User: The target is a bacterial phospholipase D, or possibly one domain of it.
Target sequence: MAPATDMPQLVIDAEHFTRVVSQGILQAKLSIDIATADFKAMLVPDGGGRRAVSIVRVLEKLARRGVEIRLLHAGTPSSAALVDLKRALPEKLTIRRCPRLHAKAVIIDCAWMYLGSANLTGAGLGAKGQGRRNFEWGICTTWPALIDGVLEQFNALWEGHRCTDCRRKDICPVPLEEPEL
Starting minibinder, 94 residues: MRSFFIRRLFRNLDIVVRFGDRVYRFGRNNEDDIESFRELRDALRKKAAKNGRKPTDARYFILRLRRLLASPLDPEQAEEDIEFVQSLFDSLVE

A model of the two together, with the target as the first chain:
Amino acid sequence: MAPATDMPQLVIDAEHFTRVVSQGILQAKLSIDIATADFKAMLVPDGGGRRAVSIVRVLEKLARRGVEIRLLHAGTPSSAALVDLKRALPEKLTIRRCPRLHAKAVIIDCAWMYLGSANLTGAGLGAKGQGRRNFEWGICTTWPALIDGVLEQFNALWEGHRCTDCRRKDICPVPLEEPEL
Amino acid sequence: MRSFFIRRLFRNLDIVVRFGDRVYRFGRNNEDDIESFRELRDALRKKAAKNGRKPTDARYFILRLRRLLASPLDPEQAEEDIEFVQSLFDSLVE
């Protein structure tokens, strides 16, 4: 998965699905941390011979295998993703919401990171063709200092540390200061 | 309980974690130890919860343990990293 060097590598447009999903999320062994401003039921090819399944189903399967997954998002998931979310989620898959989140990051096993423009959507990280996908730019890296820096910010939001002084509590239906389990 | 050992800093870094009724052994060429990392992580998460610690603290210990195992074999430089990883473990189980 990771390159031999710590130098960041550019990720452009269609490379997002290959680098972040196929070579990242699908290969996770211990953990996945996802920050996304917009969350939709993007489709992922099923390596087991089926054509495609929702990213939520993929994450559920990984979590049942022992991968700890944290999904931090900002908005209301699409109707398709909401249907998937109403199913009982496995213990190791946790989803939390912060309306102020606009970062897009995917961290695999705390050892590989994508940071860029692409949301967890079919047009962002997904496999939509060239004429239908968004133009997306980002980087991927195995550089521990950068990964730790992003994880520090992710954890602060995840654990509600930024909610004490938040000026948007009146429009936040589920503040992170109160645990979401 | 007195449950974390780091052994053999000479030519190879071998890390022994004794926690509960299990002994976990990790070495540099131990890529197939994912199940042991998952089991240790899950056991530490439970202990951390009882101690008022967060699940992220157990994940961070596992991350740092894996980085320590992947680092170069320089015993002097490894001592500081070993002490740090030891302190992470101690804070989880105290």
What is the site like?

Model: It spans a target loop with K29 and L30, strands bearing the acids D33 and E68 beside R70, and a patch formed by C110, P144 and D148. The binder approaches mainly with helices 1 and 2. All structures and mutation effects here come from computational prediction, not measurement.

User: If we swap in Y60L, R66Y, S71N and A78V, does the binder hold on differently?

Model: Yes, it is predicted to hold better, and this mutant becomes the incumbent. In helix 2, R66 rests against target L30, whereas Y66 covers both L30 and D109. Binder F37 and L63 also settle onto L30. The other mutated positions make no lasting contact. Better burial of that leucine may explain the gain, but no mutation is isolated.

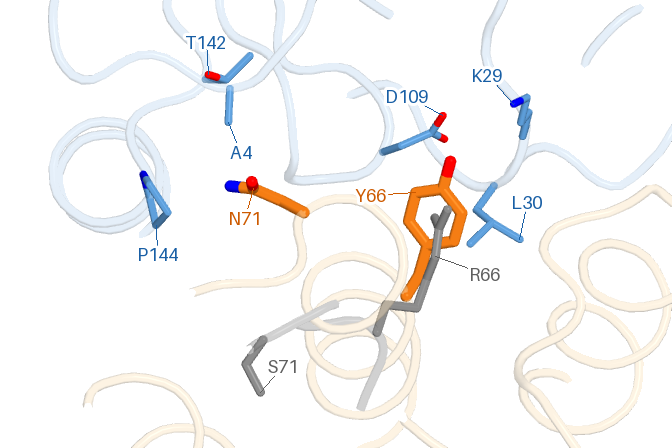
R66Y and S71N near target L30, D109 and P144, with old side chains gray, new ones orange and target residues blue. The close-ups each come from a single predicted structure, whose polar contacts are dashed; the text counts only contacts that most of the models share.

User: Should I expect R41S with R64K to leave binding intact, or change it?

Model: Leave it intact, by prediction, so the incumbent stays. Serine in helix 1 gives up R41's hydrogen bonds to the target backbone at L30 and G66 and its salt bridge to E68. K64 turns a glancing contact with target D148 into a salt bridge. Either these offset each other or neither matters much.

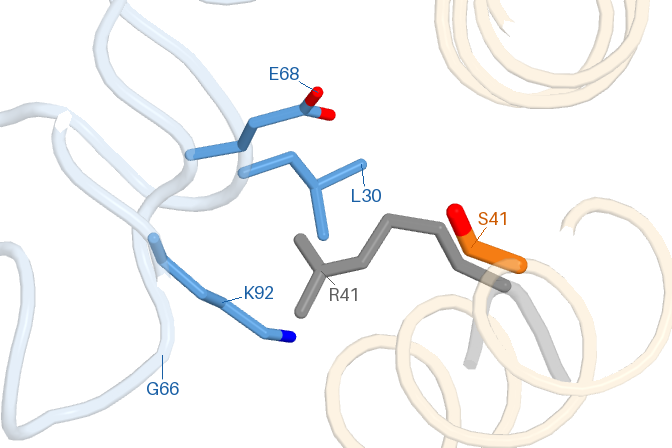
R41S beside target L30, G66, E68 and K92.

User: If R53K and D57F were the only differences, would binding remain the same?

Model: Yes, about the same in the model, and neither is kept. Loop position 53 and helix 2 position 57 have no consistent target contact before or after.

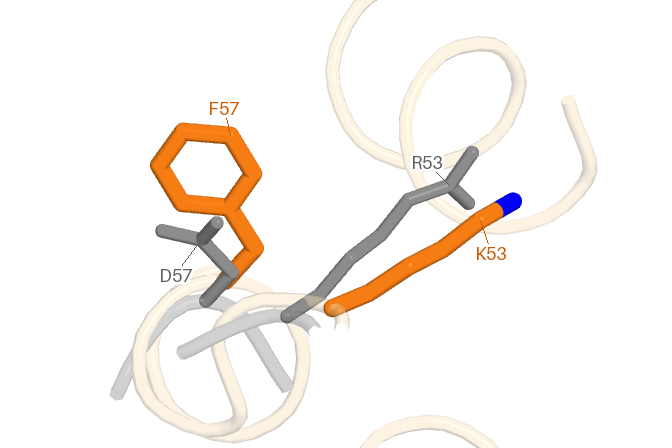
R53K and D57F, with no target residue close enough to draw.

User: Does the mutant with R38K and R45Y hold on any differently?

Model: Yes, its predicted hold improves, and both mutations join the incumbent. In helix 1, K38 keeps the hydrogen bond to target R65's backbone but loses the one to K29. Y45 replaces a salt bridge to target E68 with a hydrogen bond and packing. A ring with a hydroxyl may suit this mixed-charge surface, though the two mutations share the credit.

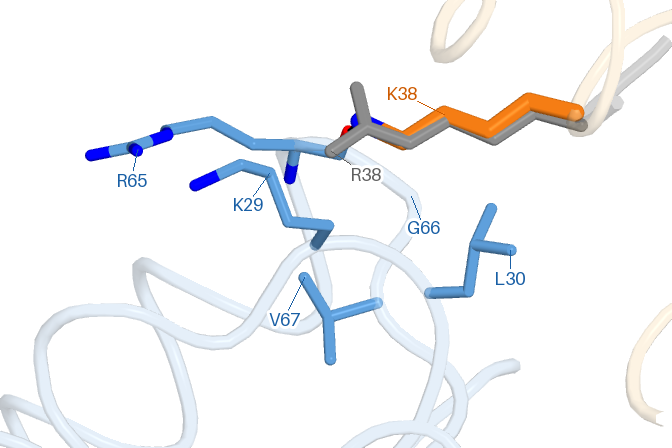
R38K near target K29, R65 and G66.

User: Would I34W, R41H, R59T and L63I together preserve binding or change it?

Model: Change it: predicted binding is far worse, with no reliable placement of the binder. In the incumbent, I34 and L63 pack against target L30, R41 bonds to the backbone, and R59 pairs with D33 and E68. Threonine cannot make those salt bridges, but any of the four mutations could contribute.

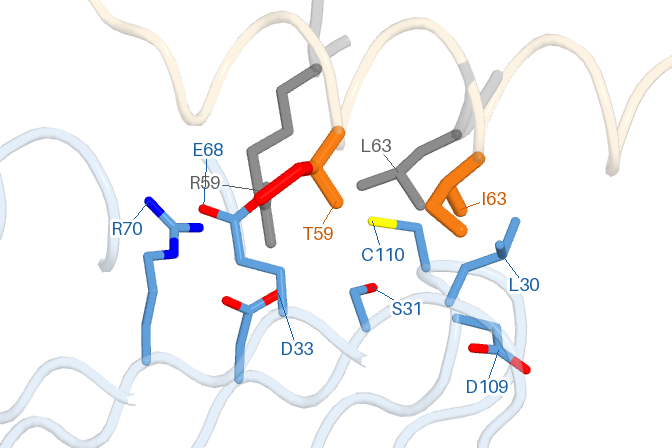
L63I and R59T near target L30, D33, E68 and C110.

User: With only I34E and R59Y, would binding stay the same?

Model: No, it is predicted to drop sharply, and the model cannot settle on a complex. Glutamate puts charge where I34 lies against target K29 and L30, while tyrosine removes the positive partner of D33 and E68. Both are plausible causes.

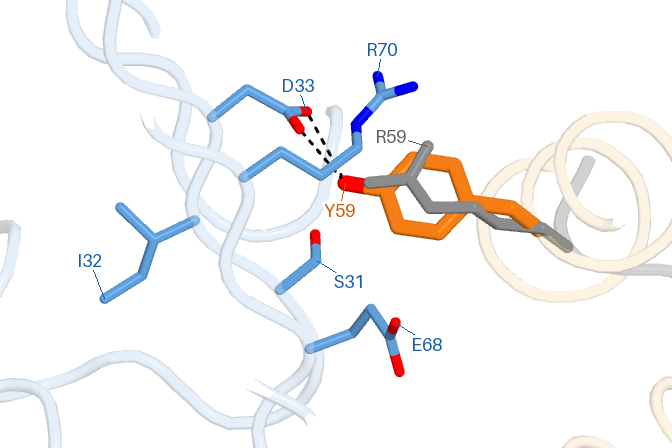
R59Y beside target D33, E68 and R70.

User: If we swap in F37Y, Y45N, R64K and Y66R, does the hold change?

Model: Yes, it weakens in the prediction. Y37 still touches target L30, N45 hydrogen-bonds to E68 without the ring's packing, and K64 pairs with D148. R66 keeps L30 and bonds to D109's backbone, but binder L63 slips off L30 and S31. Lost packing may outweigh the added polar contacts.

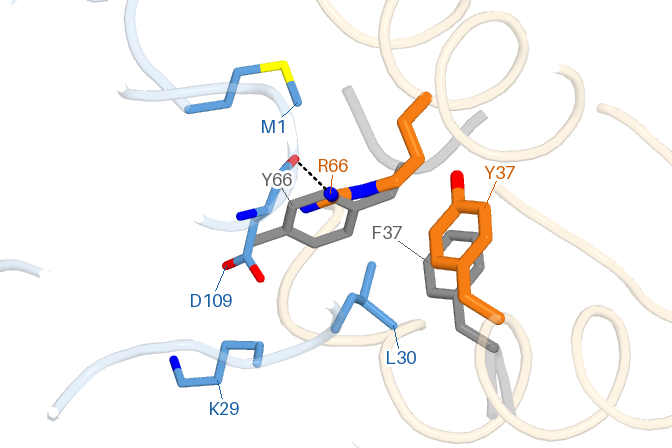
Y66R and F37Y near target K29, L30 and D109.

User: Should I expect R41K, Y45R, R59E and R67I to leave binding intact?

Model: No, expect a large loss, with no trustworthy modelled arrangement. Besides altering the helix 1 contacts, this mutant puts an acid where R59 faces two target acids. It also removes R67, which bonds to target C110's backbone, lies against A111 and P144, and pairs with D148. Isoleucine can form neither polar link, though the blame cannot be divided.

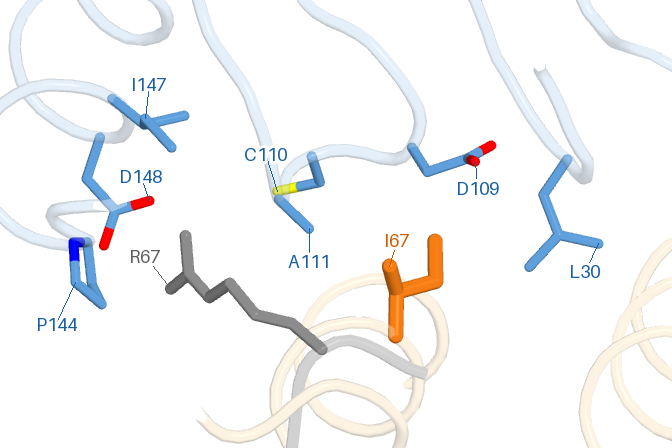
R67I laid onto the incumbent's pose, near target C110, P144 and D148.

User: If L63R and Y66S were the only differences, would binding hold steady?

Model: No, it would fall steeply, by prediction. R63 loses the contact with target L30 and pairs with D33 and E68, close to positive R70, while binder R59 loses D33. Little S66 only grazes L30 and D109. The new salt bridges apparently cannot replace the cover over L30.

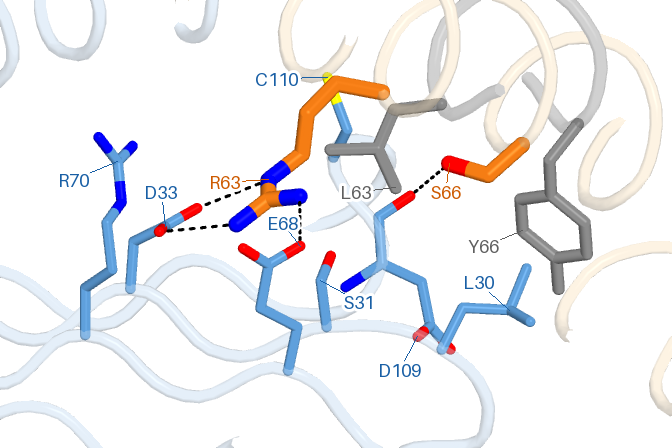
L63R and Y66S near target L30, D33, E68 and D109.

User: Does a mutant with Y45K, L63F, R64M and Y66H grip differently?

Model: Yes, its predicted grip is much weaker. K45 forms a salt bridge with target E68, and M64 makes no lasting contact. F63 keeps only C110, H66 keeps only L30, and binder R67 loses packing against C110 and A111. This suggests helix 2 needs a particular fit, beyond having large side chains.

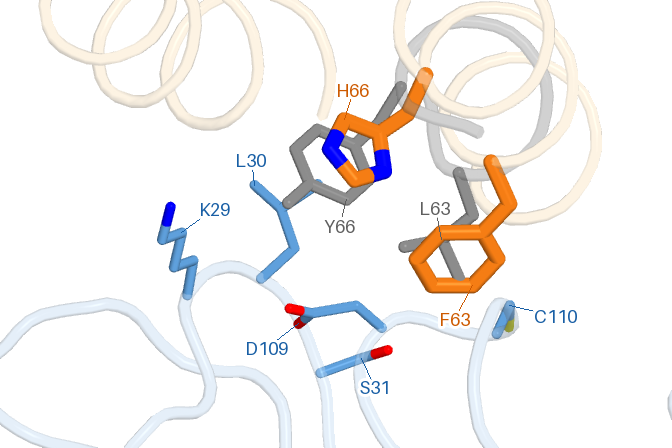
L63F and Y66H near target L30, S31, D109 and C110.

User: Would I62V and A70I leave binding intact, or change it?

Model: Leave it about intact in the model, so neither is adopted. Both sit at the margin of helix 2's contact surface: V62 loses a faint touch on target L30, and I70 gains one on A111.

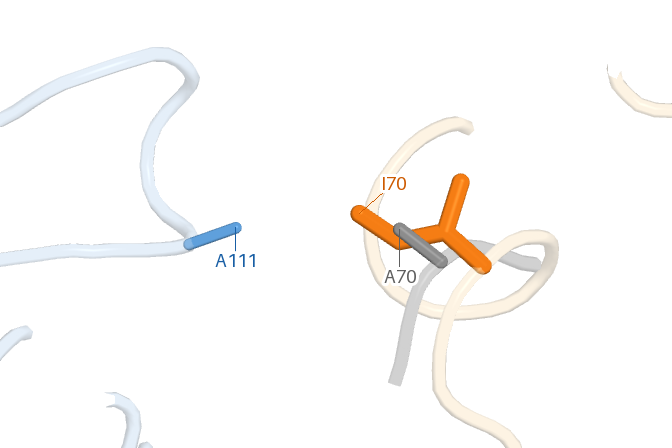
A70I beside target A111.

User: With just I34V and N71H, would binding remain the same?

Model: Yes, predicted binding is similar, and the incumbent stands. The shorter V34 keeps target K29 but loses L30. Loop residue 71, which only brushes P144 as asparagine, packs and hydrogen-bonds with T142 as histidine. A small gain may balance a small loss.

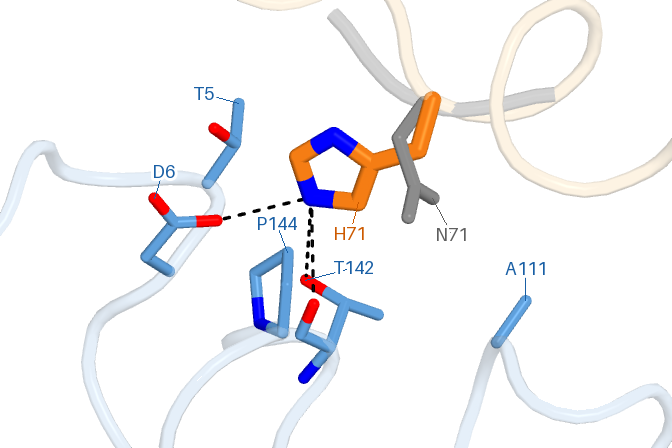
N71H near target T142 and P144.

User: If we swap in I34V, D42E, R59E and E80K, is the hold any different?

Model: Yes, it is predicted to be far poorer, with no dependable docking. I34V is tolerated in the previous mutant, D42E retains the charge that pairs with target K92, and E80 in helix 3 has no regular target contact. That makes R59E the main suspect, since it would repel D33 and E68.

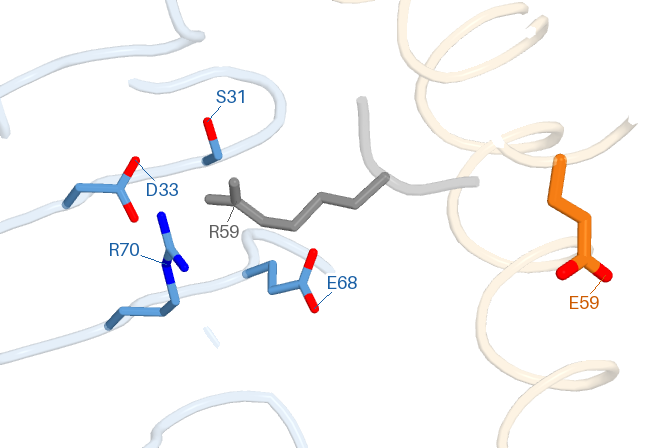
R59E laid onto the incumbent's pose, near target D33, E68 and R70.

User: Should I expect L63T and R67Y to preserve binding, or change it?

Model: Change it, greatly for the worse in the prediction, which leaves the binder's position uncertain. Threonine offers less nonpolar surface than L63 presents to target L30 and C110, and tyrosine cannot reproduce R67's salt bridge to D148. Either loss could unseat helix 2.

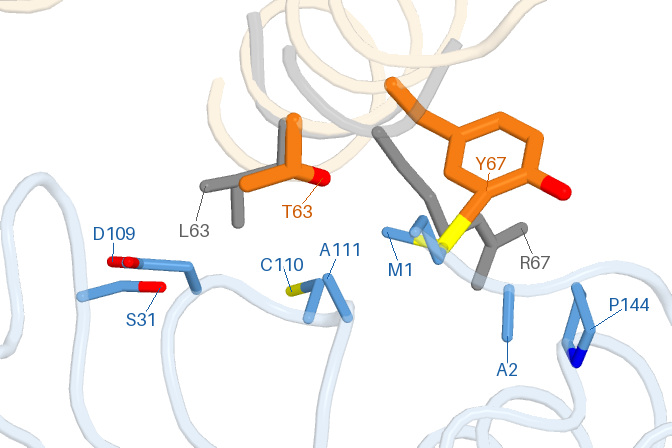
R67Y and L63T near target S31, C110, A111 and P144.

User: If R41E, D42K, Y45R and K54L were the only differences, would binding be unchanged?

Model: No, computed binding decreases greatly. E41 takes over D42's pairing with target K92, but lacks the backbone hydrogen bonds and sits near negative E68. K42 finds no partner, R45 pairs with E68 while approaching positive K92, and L54 forfeits the loop's salt bridge to E159. Repulsion and lost links probably add up.

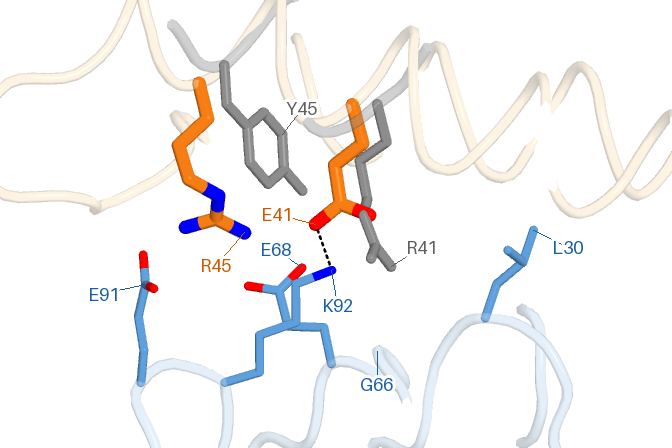
R41E and Y45R near target G66, E68 and K92.

User: Does the mutant with K38M and I62R hold on any differently?

Model: Yes, it is predicted to lose hold badly, with no convincing bound structure. Methionine cannot donate K38's hydrogen bond to target R65's backbone. Arginine brings bulk and charge where I62 just skims L30, a position that accepts valine. The effects cannot be separated.

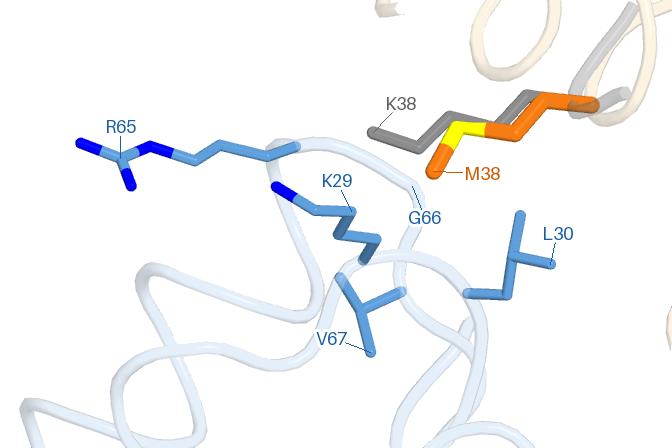
K38M near target K29, R65 and G66.

User: Which design is best overall?

Model: The incumbent carrying R38K, R45Y, Y60L, R66Y, S71N and A78V. It is predicted to bind far better than the start, with a confidently modelled interface.
Final sequence: MRSFFIRRLFRNLDIVVRFGDRVYRFGRNNEDDIESFKELRDALYKKAAKNGRKPTDARLFILRLYRLLANPLDPEQVEEDIEFVQSLFDSLVE

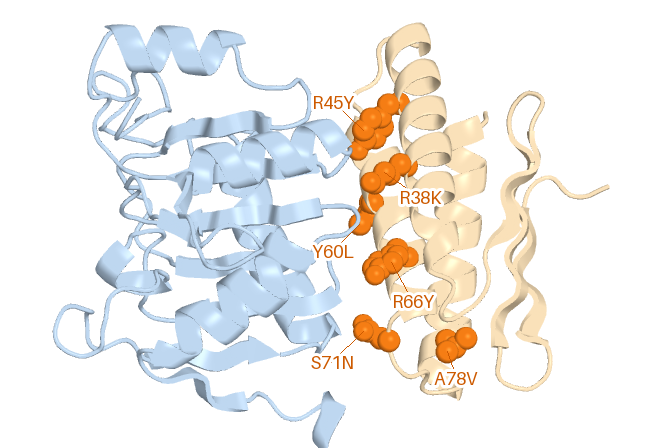
The final complex, with the target pale blue, the binder pale orange and side chains that differ from the start as orange spheres.

User: What does this target want from a binder?

Model: The predictions favor nonpolar cover over target L30, supplied by binder I34, F37, L63 and Y66, with long positive side chains nearby: R59 for target D33 and E68, and R67 for D148 and C110's backbone. Along helix 1, they favor a hydrogen-bond donor such as K38 for target R65's backbone, and tyrosine at 45 against E68. Binder D42 and K54 add salt bridges to target K92 and E159. Positions 53, 57, 64, 70 and 71 look permissive, and R41 can give way to serine, at least alongside R64K.

They disfavor removing or reversing the charge at 59 or 67, replacing leucine at 63, and trading packing around target L30 for extra polar contacts. Every mutant changes several residues, so these preferences for single positions remain inferences.